Minibinder design against ATP synthase subunit delta

Target, ATP synthase subunit delta from Candidatus Magasanikbacteria (possibly one domain of it): MRKKRSNKQYASALYEVAEHTKGKHLDAILKKFVEILVRDRRLKKFENVIVEYEKLAQKQAGITALSVYSARSIGKATLERINTAFGGKTAITENIEQELLGGIKIKTDDKILDASLKKQLEILKQKLS

Starting binder, 63 residues: MSDIEYLFDLLESHPDVVERLRRRGRPLSPTALIREMIESGDFTYEDALEVLRRFVERARARR

In silico complex, binder last:
């Protein structure tokens, strides 16, 4: 019985190999990788593998991935304040959750900041001061 | 390459999937497109290869 690999294991293997492969050979590596996913019946999990791959690639580039949840679209100025508060090198995905009623929830790769409007503004004010 | 350029490339390849995303009120993102294609049975070997190529090239460009 073969041990099943996690989505992270597929993503890590892909990243290591692709990082060290020159461009004209890369397509052959990617074709083989997809063939392995098909053989292992993991193509239906392809989205999850890509999400894990992107997380790894962003971490290696020093980019902080942020998921920002808000009741309404956030203006550019607020997004820039969030970017600065997290080190100035971020990849922000904006998500609308109307139930938040003016609160902002920020989720990071290793943290979840579940904050009301007051709490979130206090955190940002401390970092902007 | 920005997420917007990647999304536009996918939209050109799969306009029927994009229209289904819009009708269902789902966000237009590469991962939502991939999920919809998988759920509808439209996600092929060639689709997986193209998506993979784009993500790997994007990661390598960031170095």
């Amino acid at each position: 019985m073969r041990k099943k690999r996690s989505n992270k294991q597929y993503a890590s293997a892909l990243y290591e190999v692709a990082e060290h492969t020159k461009g004209k050979h890369l397509d052959a590596i990617l074709k083989k990788f997809v063939e392995i996913l098909v053989r292992d019946r993991r193509l239906k999990k392809f989205e999850n593998v890509i999400v894990e791959y992107e997380k790894l690639a962003q971490k290696q580039a020093g980019i902080t991935a942020l998921s920002v949840y808000s009741a309404r679209s956030i203006g550019k100025a607020t997004l820039e304040r969030i970017n600065t508060a997290f080190g100035g090198k971020t990849a922000i995905t904006e998500n609308i959750e109307q139930e938040l009623l003016g609160g902002i929830k920020i989720k990071t790769d290793d943290k979840i900041l579940d904050a009301s409007l007051k709490k979130q503004l206090e955190i940002l004010k401390q970092k902007l001061s | 390459m920005s997420d917007i350029e990647y999304l536009f490339d996918l939209l050109e390849s799969h306009p029927d999937v994009v229209e289904r995303l819009r009708r269902r009120g789902r966000p237009l993102s590469p991962t939502a497109l991939i999920r919809e294609m998988i759920e509808s049975g439209d996600f092929t070997y060639e689709d997986a290869l193209e998506v993979l190529r784009r993500f790997v090239e994007r990661a390598r460009a960031r170095r």

In the starting complex, binder helix 4 lies along a hydrophobic target surface formed by Leu14, Leu26, Leu30, Phe33, Val34, Phe46, Ile50 and Tyr53, with salt bridges to target Glu19, Asp27 and Glu54 around it. Binder helix 3 and the following loop meet target Lys44, Phe46 and Glu47. All structures and mutation effects here come from computer prediction, and none is measured. Each step mutates the baseline, the best design so far, and is compared with it.

1. F43Y produces much weaker predicted binding. Binder Phe43, in the loop before helix 4, rests against target Phe46, and with tyrosine the complex cannot be modelled reliably. The added hydroxyl may be hard to accommodate at this nonpolar contact.

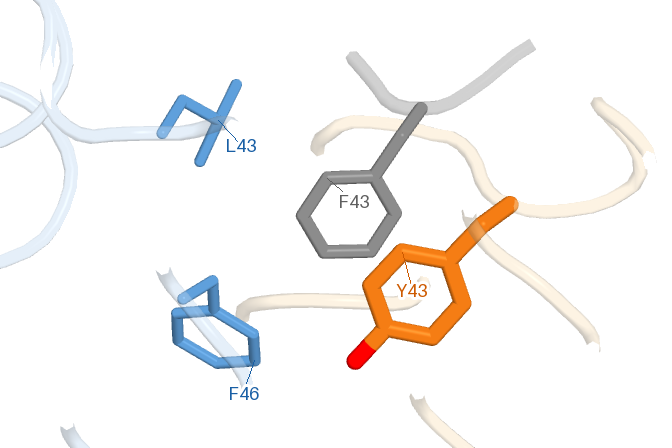
F43Y beside target Leu43 and Phe46, with the old side chain gray, the new one orange and target residues blue. Dashes in these pictures mark polar contacts in a single prediction; the text follows the consensus of the predictions, so the two can differ.

2. The F8Y variant is predicted to bind about as well as the baseline. Binder Phe8, in helix 1, has no consistent partner, while tyrosine reaches target Lys76. That contact alone brings no evident gain, and the mutation is not kept.

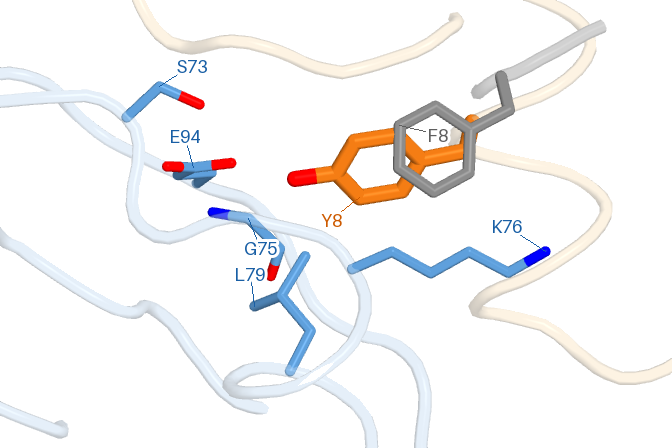
F8Y near target Lys76, Leu79 and Glu94, with the old binder laid onto the new pose.

3. Predicted binding with R60I holds. Binder Arg60, late in helix 4, hydrogen-bonds to the backbone of target Ala18 and Thr21 and lies against Leu26. Isoleucine only grazes Ala18 and Leu26, so the hydrogen bonds appear dispensable. The baseline stays.

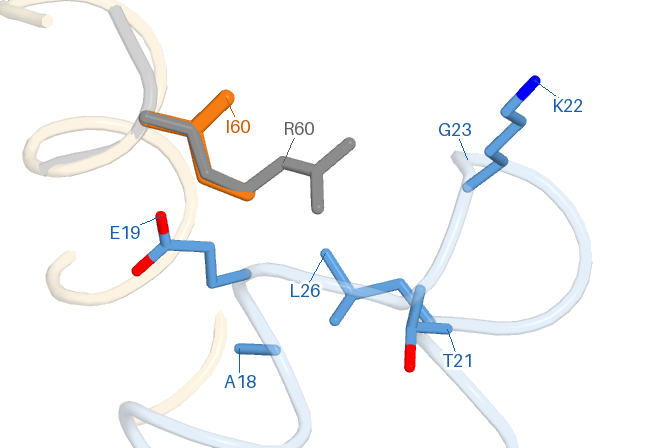
R60I near target Ala18, Thr21 and Leu26.

4. If you make R35K+F43K+L52V, predicted binding drops sharply, and no dependable complex emerges. In the baseline, binder Arg35 touches target Glu47, binder Phe43 meets target Phe46, and binder Leu52 sits among target Leu14, Leu30, Phe33 and Phe46. A charge beside an aromatic ring and an underfilled pocket are both plausible causes.

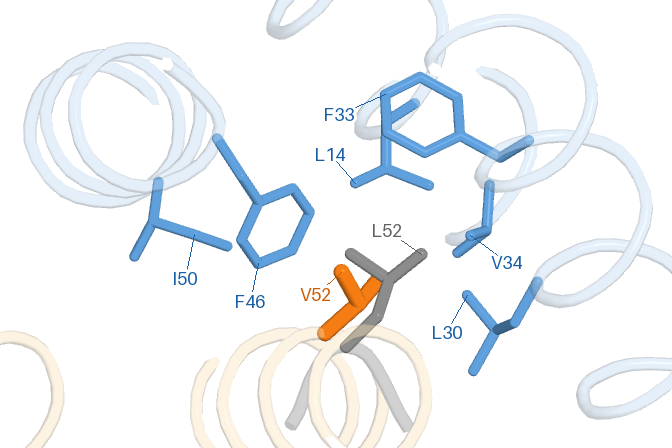
L52V among target Leu14, Leu30, Phe33 and Phe46.

5. I38E gives weaker predicted binding. Binder Ile38, in helix 3, leans on target Lys44. Glutamate might seem a match for lysine, but the binder's placement becomes uncertain. The position probably needs nonpolar contact, and nearby target Glu47 could repel an acid.

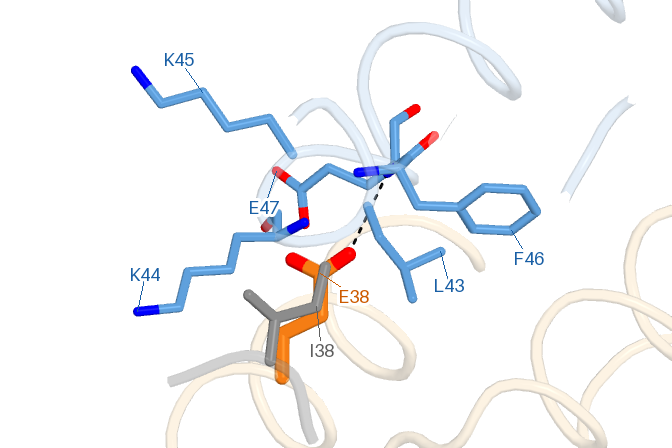
I38E near target Lys44, Phe46 and Glu47.

6. The A48K+L49H+L52M variant is predicted to bind far worse, with no reliable placement. All three sites lie on the binding face of helix 4. Binder Ala48 fits against target Val34 and Phe46, binder Leu49 covers target Leu30 and Lys31, and binder Leu52 fills the pocket. A long, charged lysine seems especially ill-suited to the alanine's space, though the effects cannot be separated.

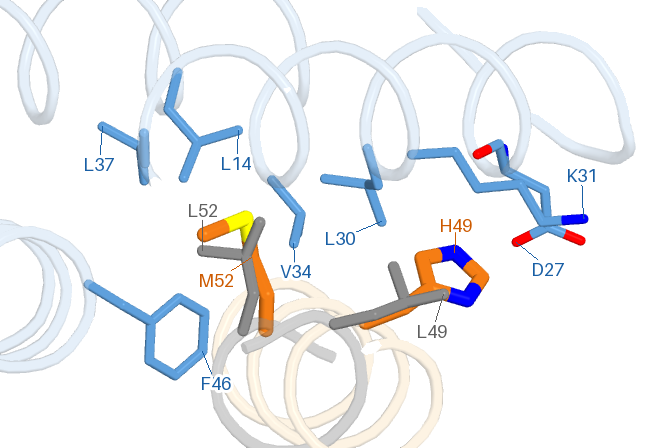
L52M and L49H near target Leu14, Leu30, Lys31 and Phe46.

7. Predicted binding with F8Y+L28I+I34V improves, and this becomes the baseline. Binder Tyr8 lies against target Lys76 and Leu79. Loop residue 28, previously without a steady partner, now touches target strand residue Glu94 and forms a backbone-to-backbone hydrogen bond with it. Binder Val34 keeps the isoleucine's contact with target Glu47 and adds Phe46. Binder Ile4 also engages target Leu79, Glu80 and Asn83, so the interface spreads onto a second patch. F8Y was neutral alone, which suggests that one or both other mutations are needed.

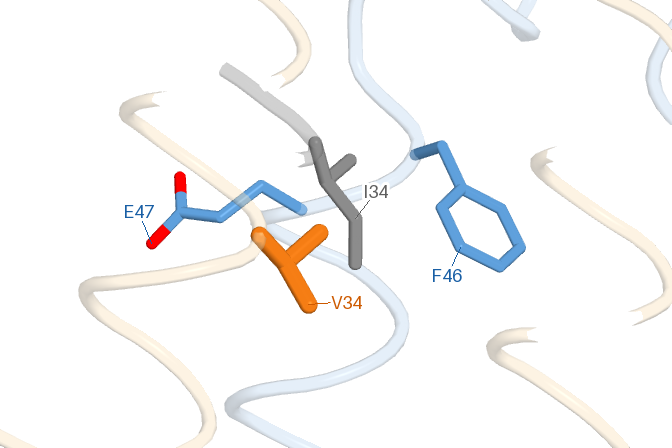
I34V beside target Phe46 and Glu47.

8. If you make L52F, predicted binding falls steeply and the complex is no longer modelled with confidence. Phenylalanine is hydrophobic too, so shape is the likely problem. The target pocket of Leu14, Leu30, Phe33 and Phe46 seems to fit leucine but not a larger, rigid ring.

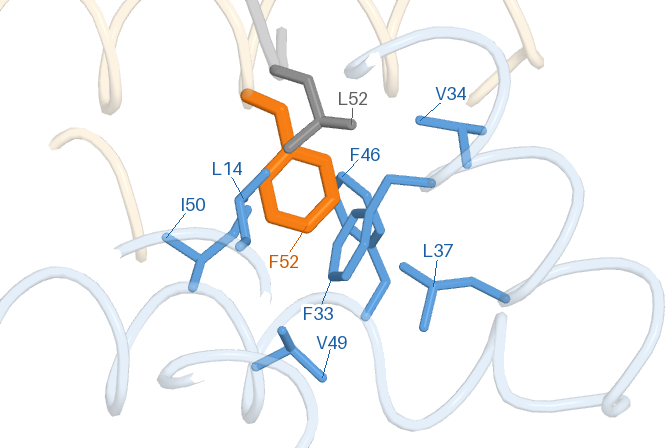
L52F among target Leu14, Phe33, Phe46 and Ile50.

9. D3W+Y8L+Y45E produces weaker predicted binding. Binder Trp3 reaches target Glu54 and hydrogen-bonds to the Ile92 backbone, where aspartate made only faint contacts. Binder Leu8, however, loses the tyrosine's hold on target Lys76 and Leu79, and binder Glu45 places a charge against target Val34 and Val38. Either could outweigh the tryptophan's new contacts.

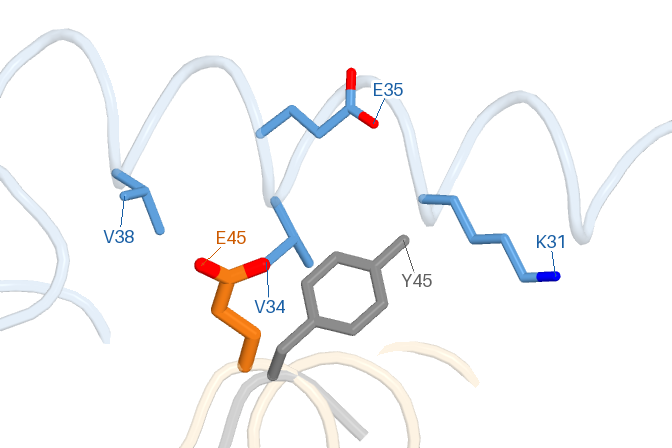
Y45E near target Val34, Glu35 and Val38.

10. The V56S+E57K+A59L variant is predicted to bind much worse. Binder Val56 nestles among target Leu14, Leu26, Leu30 and Tyr53, whereas the small, polar serine only brushes the last three. Binder residue 57 has no steady partner either way, and binder Leu59 keeps target Tyr53 while adding Ala57. Lost hydrophobic packing at 56 is the likeliest cause, though it is not tested alone.

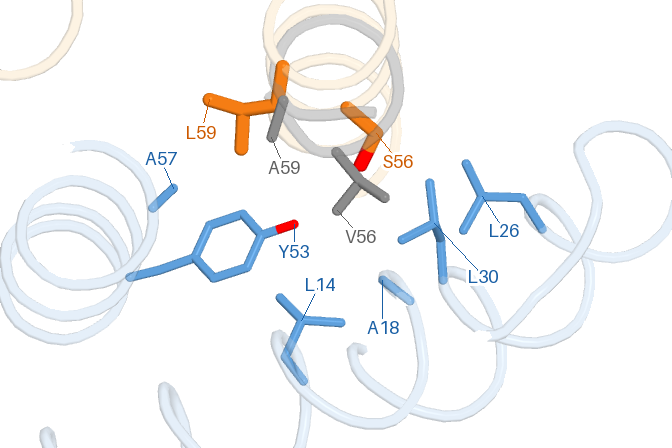
V56S and A59L near target Leu26, Leu30, Tyr53 and Ala57.

11. Predicted binding with F43L is about unchanged, and the baseline stays. Leucine preserves the contact with target Phe46, although neighboring contacts shift. Binder position 43 seems to need a nonpolar side chain, not necessarily a ring.

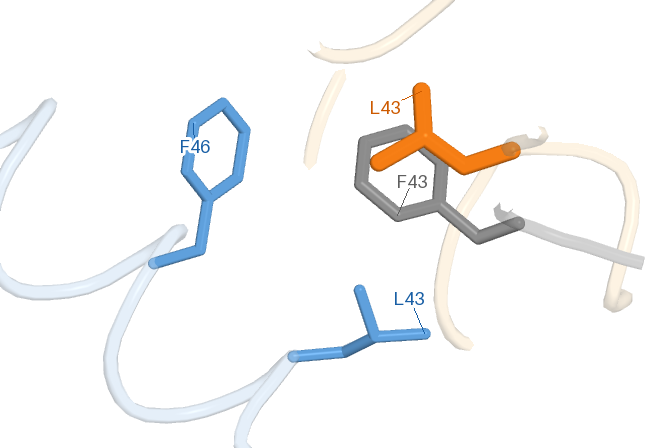
F43L beside target Leu43 and Phe46.

12. If you make R60L, predicted binding stays put. Leucine gives up the arginine's hydrogen bonds to target Ala18 and Thr21 and only skims Ala18, Glu19 and Leu26. As with isoleucine, this edge position appears tolerant. The mutation is not kept.

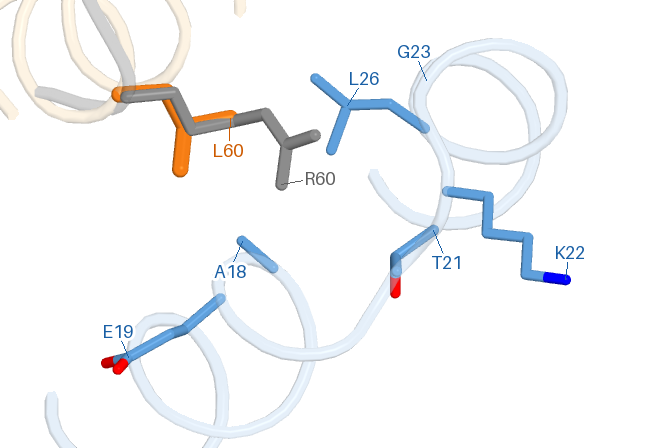
R60L near target Ala18, Glu19, Thr21 and Leu26.

13. S29L gives weaker predicted binding. Binder Ser29, in the loop before helix 3, touches target Thr93, while leucine finds no steady partner. Binder Ile4 also loses target Leu79 and Glu80, suggesting that the bulkier residue unsettles the second patch.

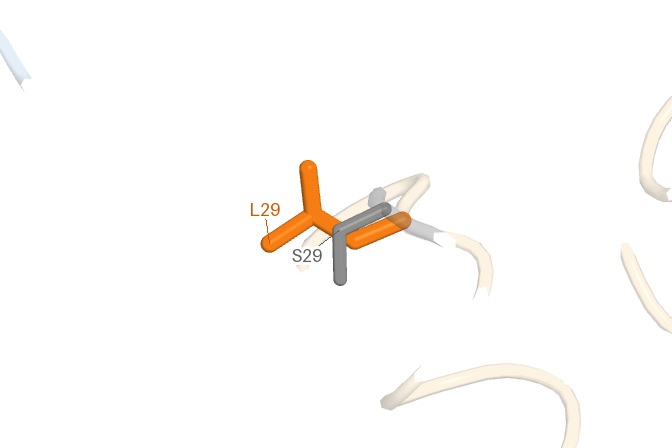
S29L, with the old binder laid onto the new pose and no target residue close enough to draw.

14. The Y6F variant is predicted to bind better and becomes the baseline. Neither ring at this helix 1 position contacts the target steadily. Elsewhere, binder Arg35 gains a salt bridge to target Glu47 and binder Phe55 loses target Tyr53. The contacts do not clearly explain the gain, which may come from packing within the binder.

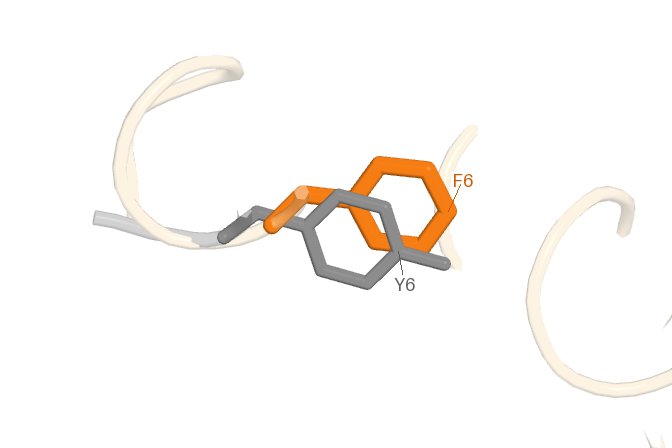
Y6F, with no target residue close enough to draw.

15. Predicted binding with D3V worsens greatly, leaving no trustworthy placement. Binder Asp3 only grazes target Ile63, Thr90 and Ala91, so its contacts do not account for the loss. Aspartate often stabilizes the start of a helix, a role for which branched valine is poorly suited.

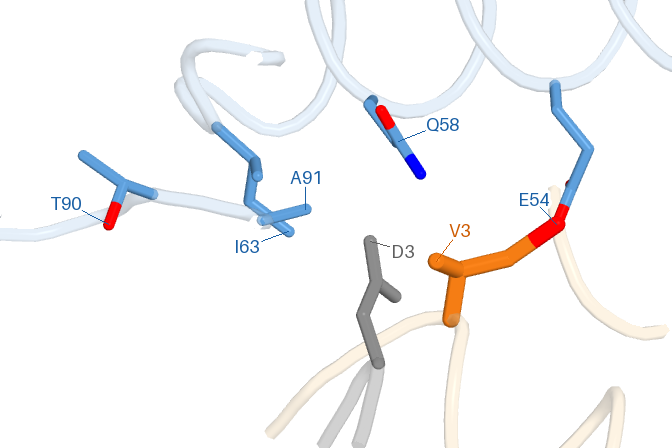
D3V near target Ile63, Thr90 and Ala91.

16. If you make R22T+R35K+R60K, predicted binding goes down. Binder Thr22, in helix 2, loses the arginine's faint contacts with target Ser73, Glu94 and Ile96. Binder Lys35 still touches target Glu47 but without the salt bridge. Binder Lys60 retains the arginine's contacts, so suspicion falls on the first two mutations.

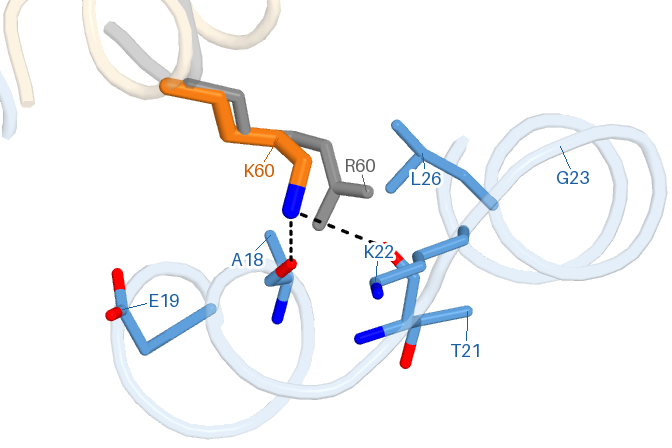
R60K near target Ala18, Thr21 and Leu26.

17. F43Y, made on the current baseline, produces weaker predicted binding. This time the complex is still modelled, with tyrosine against target Phe46, but binder Tyr45 loses target Glu35. Since leucine was tolerated at 43, the polar hydroxyl again looks like the liability.

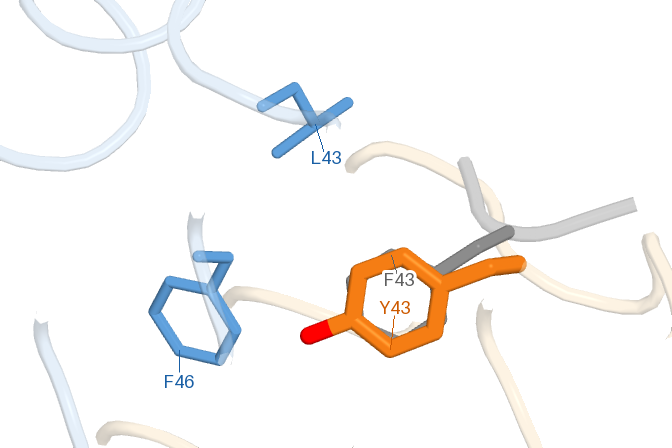
F43Y beside target Leu43 and Phe46.

18. The I38V variant is predicted to bind better and becomes the baseline. Valine keeps the isoleucine's contacts with target Lys44 and Phe46 but leaves Glu47. Binder Thr31 gains target Glu54 and binder Leu52 regains target Leu14, while the Arg35 salt bridge disappears. A smaller side chain that is still nonpolar may let the helices settle more closely.

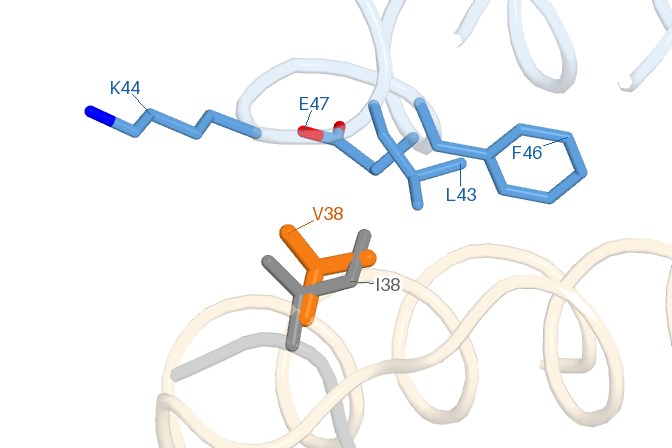
I38V near target Lys44, Phe46 and Glu47.

19. Predicted binding with Y45L holds, and the baseline stays. At the start of helix 4, leucine keeps the tyrosine's contact with target Val34 and drops the one with Glu35. The nonpolar contact seems sufficient.

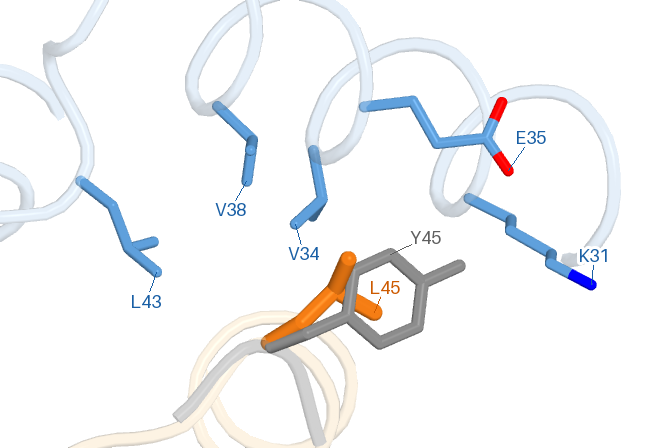
Y45L near target Val34, Glu35 and Val38.

The best design is the baseline from step 18, carrying Y6F+F8Y+L28I+I34V+I38V. It is predicted to bind far better than the starting binder, and its interface is modelled with confidence.

Final binder: MSDIEFLYDLLESHPDVVERLRRRGRPISPTALVREMVESGDFTYEDALEVLRRFVERARARR

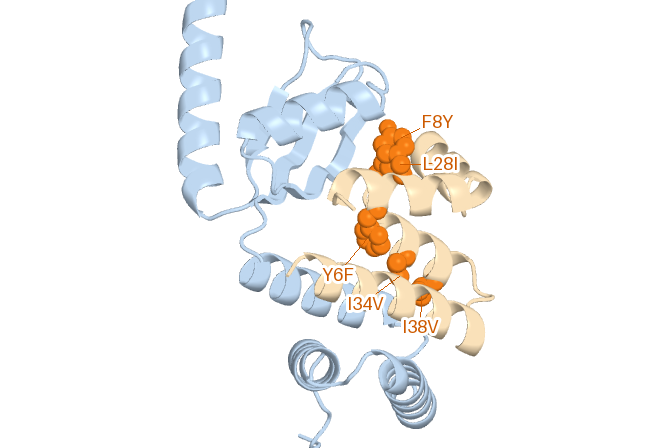
The final complex, with the target pale blue, the binder pale orange and side chains that differ from the start as orange spheres.

The predictions favor a closely fitted hydrophobic face on binder helix 4. Leu52 fills the pocket at target Leu14, Leu30, Phe33 and Phe46, flanked by small Ala48 and nonpolar Leu49 and Val56. Around target Phe46, they favor valine at binder 38, phenylalanine or leucine at 43, and valine at 34, though that last is tested only in combination. They also favor covering the second patch, with binder Ile4 and Tyr8 on the target helix spanning Lys76 to Asn83, and binder Ile28 and a small Ser29 along target Thr93 and Glu94. Away from the interface, binder position 6 does better with phenylalanine than tyrosine. Position 45 accepts tyrosine or leucine, and 60 accepts arginine, isoleucine or leucine.

On the binder, the predictions argue against a ring at 52, a hydroxyl at 43, an acid at 38, leucine at 29 and valine in place of Asp3. Combinations that put polar or charged residues into the hydrophobic face also fare badly.